# A nanobody against a FixH family protein, one mutant at a time

Our target is a FixH family protein from a Deltaproteobacteria bacterium. The site is a patch of strands and adjoining loops, where hydrophobic side chains lie among several acidic ones.

Here is the target: MTSRLLLLIPLSPLVACGPEAPATIVSAWSESGAALLSLDADTVSLGHDTLTLTVHDEVGEGLVGLSLTIEATMPDMGHGEGSVEILEEGGGVYLLTTHLDMTGLWILDGVILGEPADPFLLAVEAW

And here is our starting nanobody: QVQLVESGGGLVQPGGSLRLSCAASGSTSSIYSMGWYRQAPGEQRESVASMLSGGRAFYADSVKGRFTISRDNAKNTVALQMNSLKPEDTAVYYCHALSIRGVRYEEYWGQGTQVTVSS

Modelled complex:
């Protein structure tokens, strides 16, 4: 029984009329609880890759115009060097460009800049 | 606060199989990922396989198709089925867990179990 109807719902395939919104695979709330930060993947390619970060307030509206920083570090005794650059796409969507040079688990230590600063933490695998 | 206990290592001939198991105990509700690293003498510890709490698994290229990671969230146990073992798989294998709580994280390591692949 693969399909009852389509459904499609939730898993529905019926609803797409154009490009789908970015999928949410990993998410975390900022420390203040004001922002939900979501990635469209839990992994990146070793070396250069991109991820989509979506940032919403607690009622699901996209947060535009944020100044964000993200530092990538490995939690184990790895010697990896990592960087993340951020470009705002609009509507609460931010493109992350990652350069992670070792395989394994990486912590993305983020901050929504402001007064006060609002930290957040996400994790991805590089493979 | 999280303790990891590994089992299942040993000596095996090339082409053989072993199954490693790791049980997590303690404050396990915040575990984000569990997985396996390995370290051969004189080498840096390297990632072998990882599984996120949602069940998604990742593998090093050198073990894809030969190793399978599985996780029982109810028992907080992760296992590594290692098939078609080669001498280059010889290493101490460590269970690893990452716990995330808010904006803080902690990592935990098992004591390691030796896997030796030799004729």
């Amino acid at each position: 029984m693969t399909s009852r109807l389509l459904l499609l719902i939730p898993l529905s395939p019926l609803v797409a009329c154009g490009p789908e919104a970015p999928a949410t695979i990993v998410s975390a709330w900022s420390e203040s609880g004001a922002a939900l930060l979501s990635l469209d993947a839990d992994t990146v390619s070793l070396g250069h890759d991109t991820l989509t970060l979506t940032v919403h307030d607690e009622v699901g509206e996209g947060l535009v115009g944020l100044s964000l920083t993200i530092e990538a570090t490995m939690p184990d005794m790895g010697h990896g060097e990592g960087s993340v650059e951020i470009l705002e796409e609009g509507g609460g969507v931010y493109l992350l460009t990652t350069h992670l040079d070792m395989t394994g688990l990486w912590i993305l230590d983020g901050v929504i800049l402001g007064e006060p600063a609002d930290p957040f933490l996400l994790a991805v695998e590089a493979w | 606060q999280v303790q990891l206990v590994e089992s299942g290592g040993g000596l095996v001939q090339p082409g053989g199989s072993l199954r490693l198991s790791c049980a997590a105990s303690g404050s396990t509700s915040s575990i984000y990922s569990m997985g396996w690293y390995r370290q051969a003498p004189g080498e840096q510890r390297e990632s072998v396989a990882s599984m996120l709490s949602g069940g998604r698994a990742f593998y090093a290229d050198s073990v894809k198709g030969r190793f399978t990671i599985s996780r029982d969230n109810a028992k907080n146990t992760v296992a590594l089925q290692m098939n078609s073992l080669k001498p280059e798989d010889t290493a101490v294998y460590y269970c690893h867990a990452l716990s995330i709580r808010g904006v803080r994280y902690e990592e935990y390591w098992g004591q390691g179990t030796q896997v030796t692949v030799s004729s």

Computation, rather than measurement, supplies every structure and every verdict on whether a mutation strengthens, weakens or maintains binding. Numbering runs sequentially along each chain and follows no antibody scheme.

At the outset, the binder's CDR3 lies across target L105, I107, L121 and P75. CDR1 meets target A123, while CDR2 faces target D42, T43, E125 and W127. Each mutant is built from the best design so far, the current lead, and compared with it.

## The CDR3 loop and its CDR1 neighbor

We begin with two CDR3 mutations together, R104Q and Y105W, and the mutant ranks far worse. In the current lead, binder R104 only grazes target L121, whereas Y105 rests against target P75, I107 and L121. The mutant has no reliable placement on the target. We might suspect the better-connected tyrosine, but this pair cannot separate the two effects.

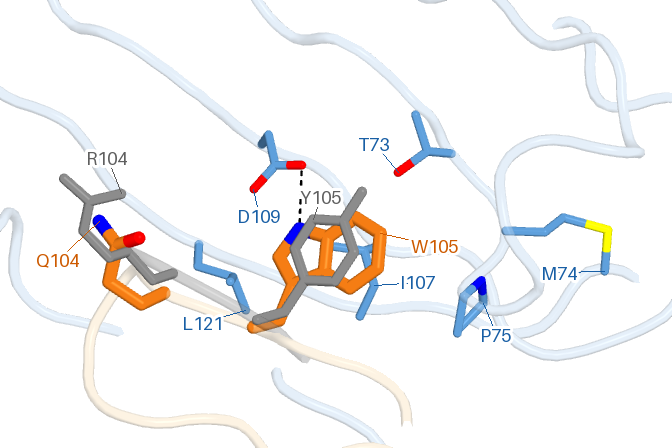
Binder mutations Y105W and R104Q are shown with target T73, M74, P75, I107, D109 and L121, with old side chains gray, new ones orange and target residues blue. These views use one predicted model apiece and draw its polar contacts as dashes; the description keeps to bonds found in a majority of the models.

In CDR1, S33K is predicted to diminish binding sharply. The serine hardly reaches target L105, yet with lysine there, no dependable complex emerges. Perhaps a long, charged side chain simply has no room beside that leucine.

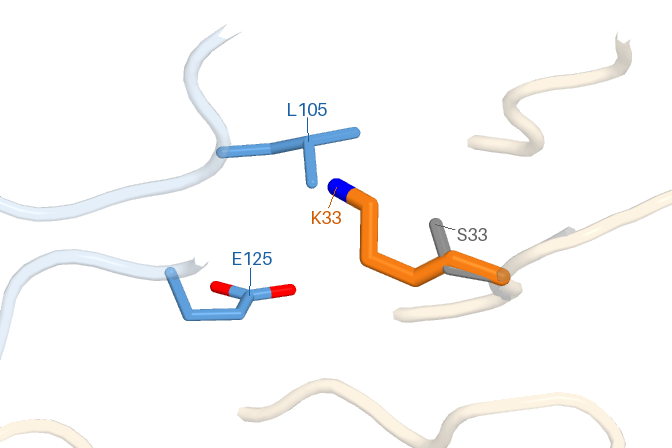
The S33K mutant is laid onto the earlier design's pose, beside target L105 and E125.

## The edge of CDR2

With Y59P in CDR2, predicted affinity is essentially unchanged. The tyrosine only brushes target W127. Proline packs against that ring, and binder K64 joins it, but the added contact brings no clear benefit. We keep the starting design.

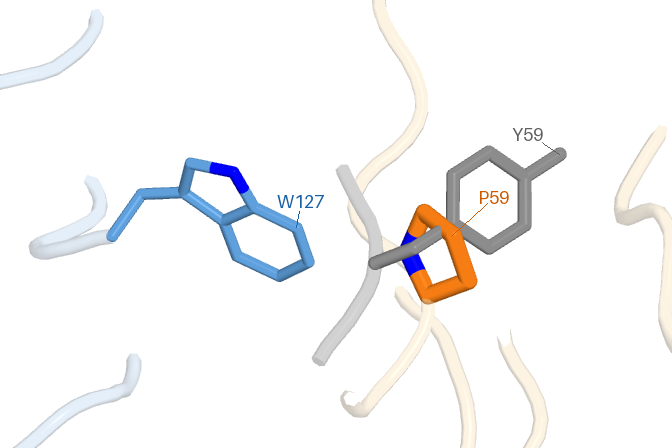
Binder Y59P is shown next to target W127.

## The hydrophobic patch under CDR3 and CDR1

Now take V103W in CDR3, which ranks far worse. The valine nestles against target E31, P119 and F120, and the tryptophan mutant cannot be placed with any certainty. A plausible reading is that the large indole overfills a spot suited to a compact side chain.

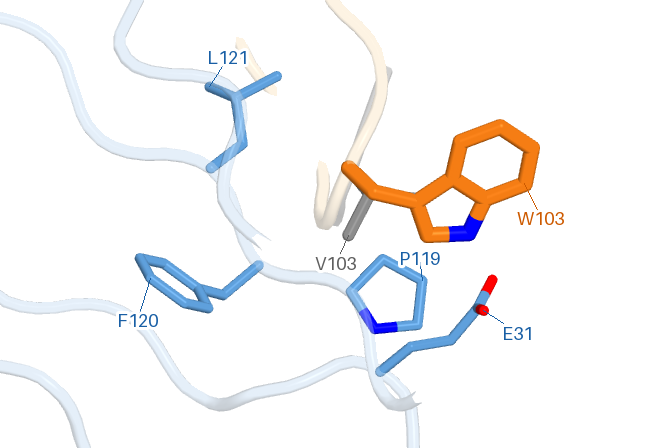
The V103W mutant is overlaid on the earlier pose, with target E31, P119, F120 and L121.

At the same position we try V103E, and predicted affinity decreases. The glutamate keeps contact with target P119 and uses its backbone to hydrogen-bond to target E31, while binder A60 picks up target W127. But the packing against target E31 and F120 is gone, and we have put one acid near another. Together, these two mutants suggest that position 103 favors something small and nonpolar.

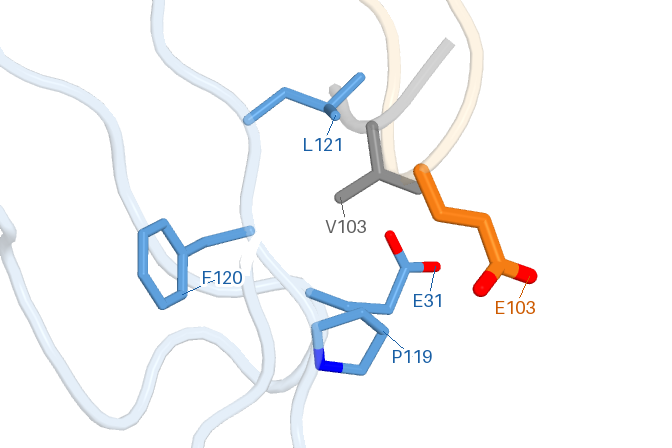
Binder V103E appears among target E31, P119, F120 and L121.

Further along CDR3, Y105V brings a large decrease in predicted affinity. Where the tyrosine spans target P75, I107 and L121, the valine mutant yields no trustworthy arrangement. Valine is hydrophobic, but presumably cannot replace the reach or the polar tip of tyrosine.

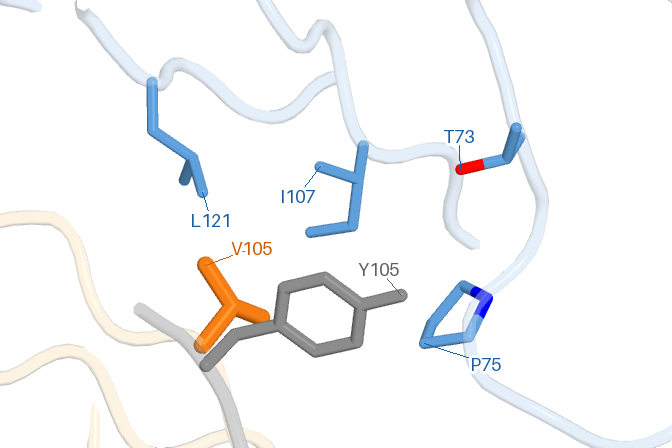
The Y105V mutant is laid onto the earlier pose, near target T73, P75, I107 and L121.

Back in CDR1, Y32N ranks far worse. The tyrosine both leans on target A123 and hydrogen-bonds to its backbone. With asparagine, the binding mode becomes uncertain. An amide can still form hydrogen bonds, so the likely loss is the length and surface of the ring.

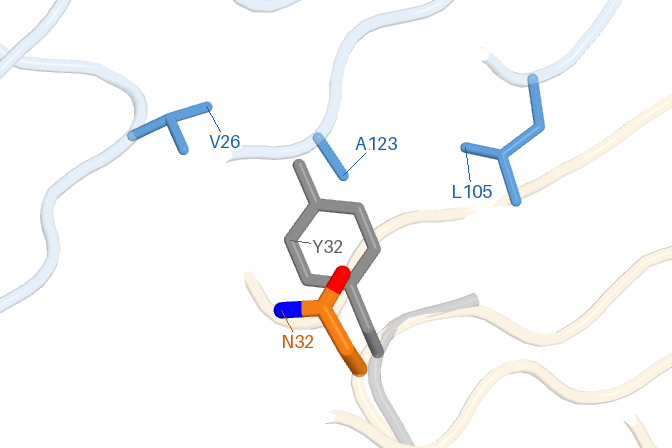
Binder Y32N is drawn with target V26, L105 and A123.

What about Y105F in CDR3? It is predicted to diminish binding greatly. Phenylalanine retains the ring that meets target P75, I107 and L121, yet this mutant has no well-defined placement either. Only the hydroxyl is missing, so it appears to matter, although the contacts do not tell us why. The starting design remains the current lead.

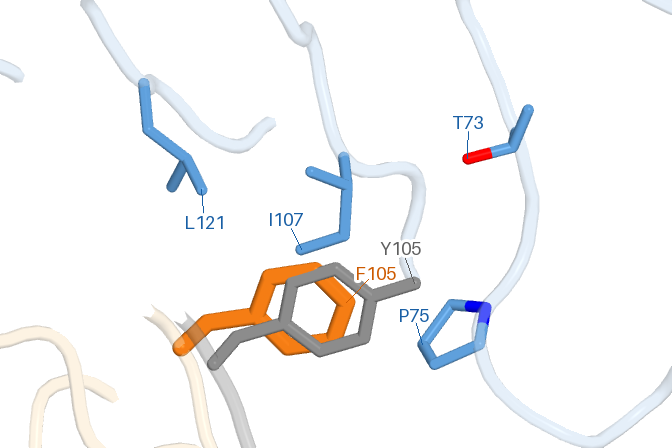
Binder Y105F is shown with target T73, P75, I107 and L121.

## The strands facing CDR1 and CDR2

Next we combine Y32W in CDR1 with R56H in CDR2, and the mutant ranks better. Tryptophan gives up the hydrogen bond to the backbone of target A123, but spreads across target L105, A123 and V124, a nonpolar surface that should suit a broad ring. Histidine trades the arginine's salt bridge with target D42 for a hydrogen bond, and lies against target T24 and D42. Either mutation, or both, could be responsible. We carry the pair forward as the current lead.

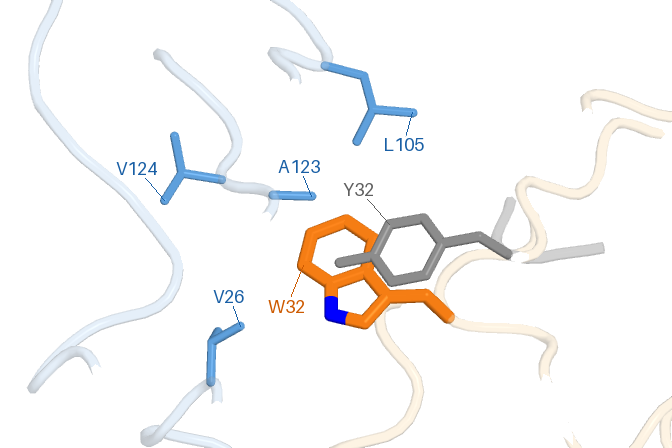
Binder Y32W is shown against target V26, L105, A123 and V124.

On that background, Y59E in CDR2 is predicted to boost binding. Both tyrosine and glutamate merely skim target W127. Elsewhere, binder L52 gains contact with target E125, and binder H56 stops packing against target D42. The loop may be settling differently, but these contacts offer no clear explanation. E59 joins the current lead.

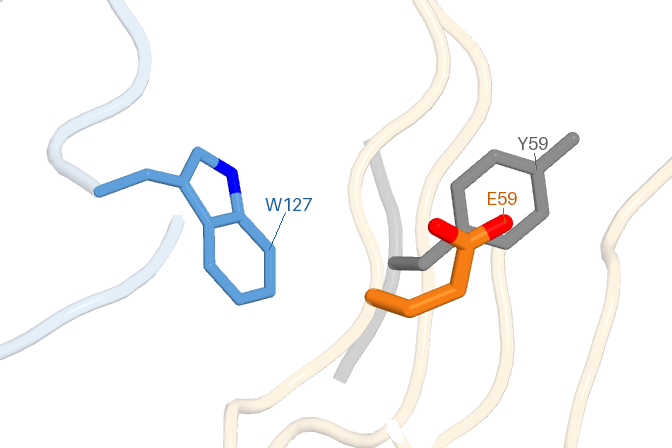
Binder Y59E is drawn beside target W127.

## Around target P75 and L105

With E107D in CDR3, predicted affinity decreases. Either acid touches target P75, and the differences appear further away: binder Y105 gains packing against target L121, while binder W32 loses target V124. Since the charge is conserved, the shorter side chain may be shifting how the binder sits. We keep E107.

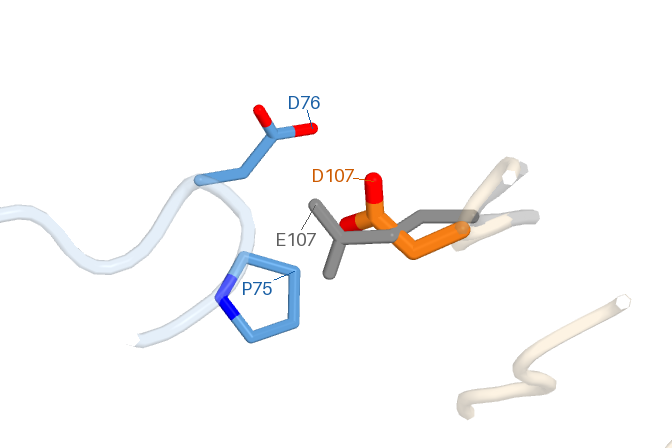
Binder E107D appears with target P75 and D76.

The CDR1 mutation S33F ranks far worse. Phenylalanine makes real contact with target L105, which serine scarcely touches. But the neighboring binder W32 loses target L105 and V124, and binder L52 loses target E125. The new ring seems to crowd out more useful contacts. Recall the lysine here: both results suggest that this position needs to stay small, and S33 stays.

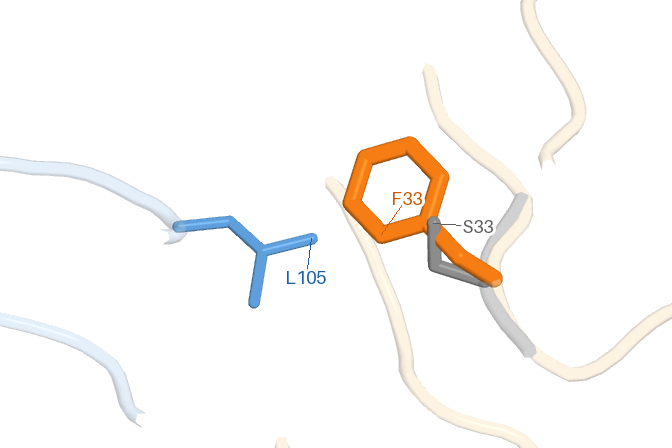
Binder S33F is shown at target L105, with the old binder laid onto the new pose.

## CDR2 and the polar rim

For F58V in CDR2, the ranking is about the same. Phenylalanine lies against target T43 and W127, and valine retains only W127. Apparently the aromatic ring is dispensable here, but the current lead does not change.

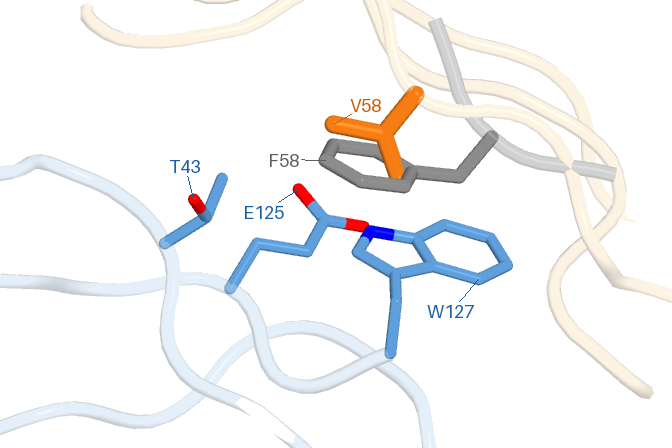
Binder F58V is drawn with target T43, E125 and W127.

When we make F58N, predicted affinity increases. Asparagine keeps the contact with target W127 and hydrogen-bonds to target T43 and E125. Around it, binder S47 reaches target W127, and binder H56 regains its packing against target D42 and adds a hydrogen bond to target T43. Since shrinking the side chain to valine makes little difference, the gain probably comes from the amide's fit to these polar partners. N58 enters the current lead.

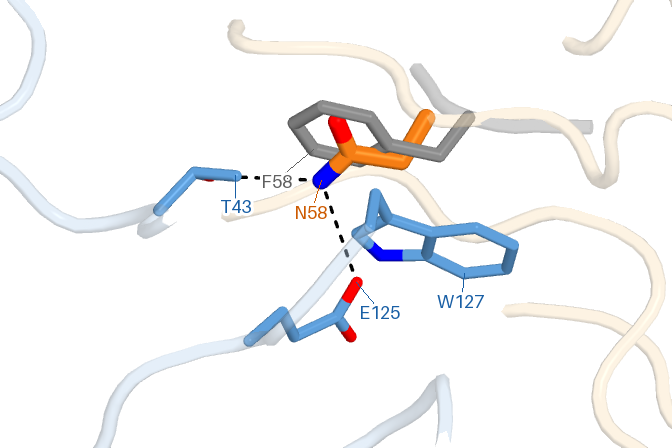
Binder F58N is shown among target T43, E125 and W127.

Also in CDR2, L52P leaves predicted affinity roughly where it is. Proline, like leucine, sits against target D42 and E125. Binder W32 gains contact with both, and the backbone of binder G54 hydrogen-bonds to target D42, but binder H56 loses its hydrogen bond to target T43. The changes may offset one another, and we retain L52.

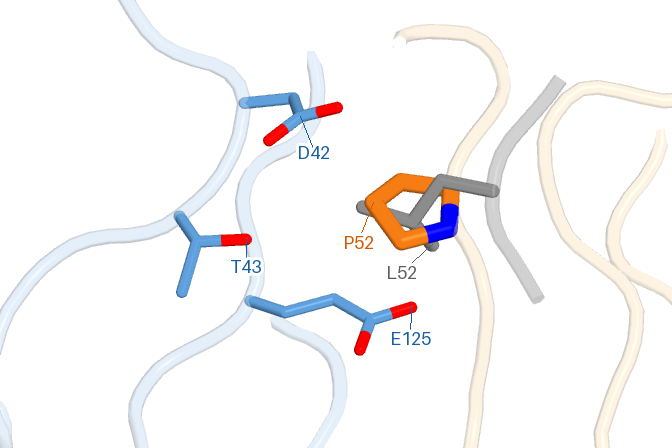
Binder L52P appears beside target D42, T43 and E125.

## The interface as a whole

The best design overall carries Y32W, R56H, F58N and Y59E. It ranks far better than the start, and its predicted interface is well defined.

Here is its sequence: QVQLVESGGGLVQPGGSLRLSCAASGSTSSIWSMGWYRQAPGEQRESVASMLSGGHANEADSVKGRFTISRDNAKNTVALQMNSLKPEDTAVYYCHALSIRGVRYEEYWGQGTQVTVSS

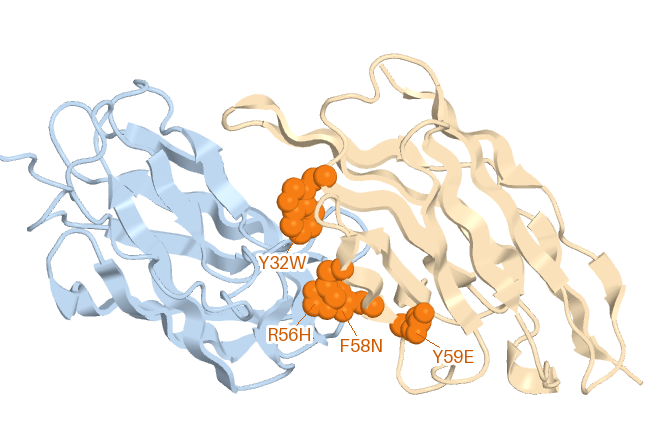
The whole final complex is shown with the target pale blue, the binder pale orange and the side chains that differ from the start as orange spheres.

So what does this target want from a binder? Over its hydrophobic strands, the predictions favor a large aromatic at binder position 32, with the caveat that tryptophan's advantage is seen only together with H56. Binder L98 and I100, never varied here, cover target L105, I107 and L121. The favored CDR3 also keeps a compact, nonpolar V103, specifically tyrosine at 105, and glutamate rather than aspartate at 107.

Along the rim formed by target D42, T43 and E125, the predictions favor hydrogen-bonding side chains, supplied by binder S50, H56 and N58. They also prefer glutamate to tyrosine at binder position 59, for reasons that remain unclear.

They argue against bulk at binder position 33, a large ring or an acid at 103, and even a conservative replacement of Y105. Extra contact alone is a poor guide: the favored design matches nonpolar surface to the hydrophobic patch and hydrogen bonds to the rim, while leaving each side chain's neighbors room to do the same.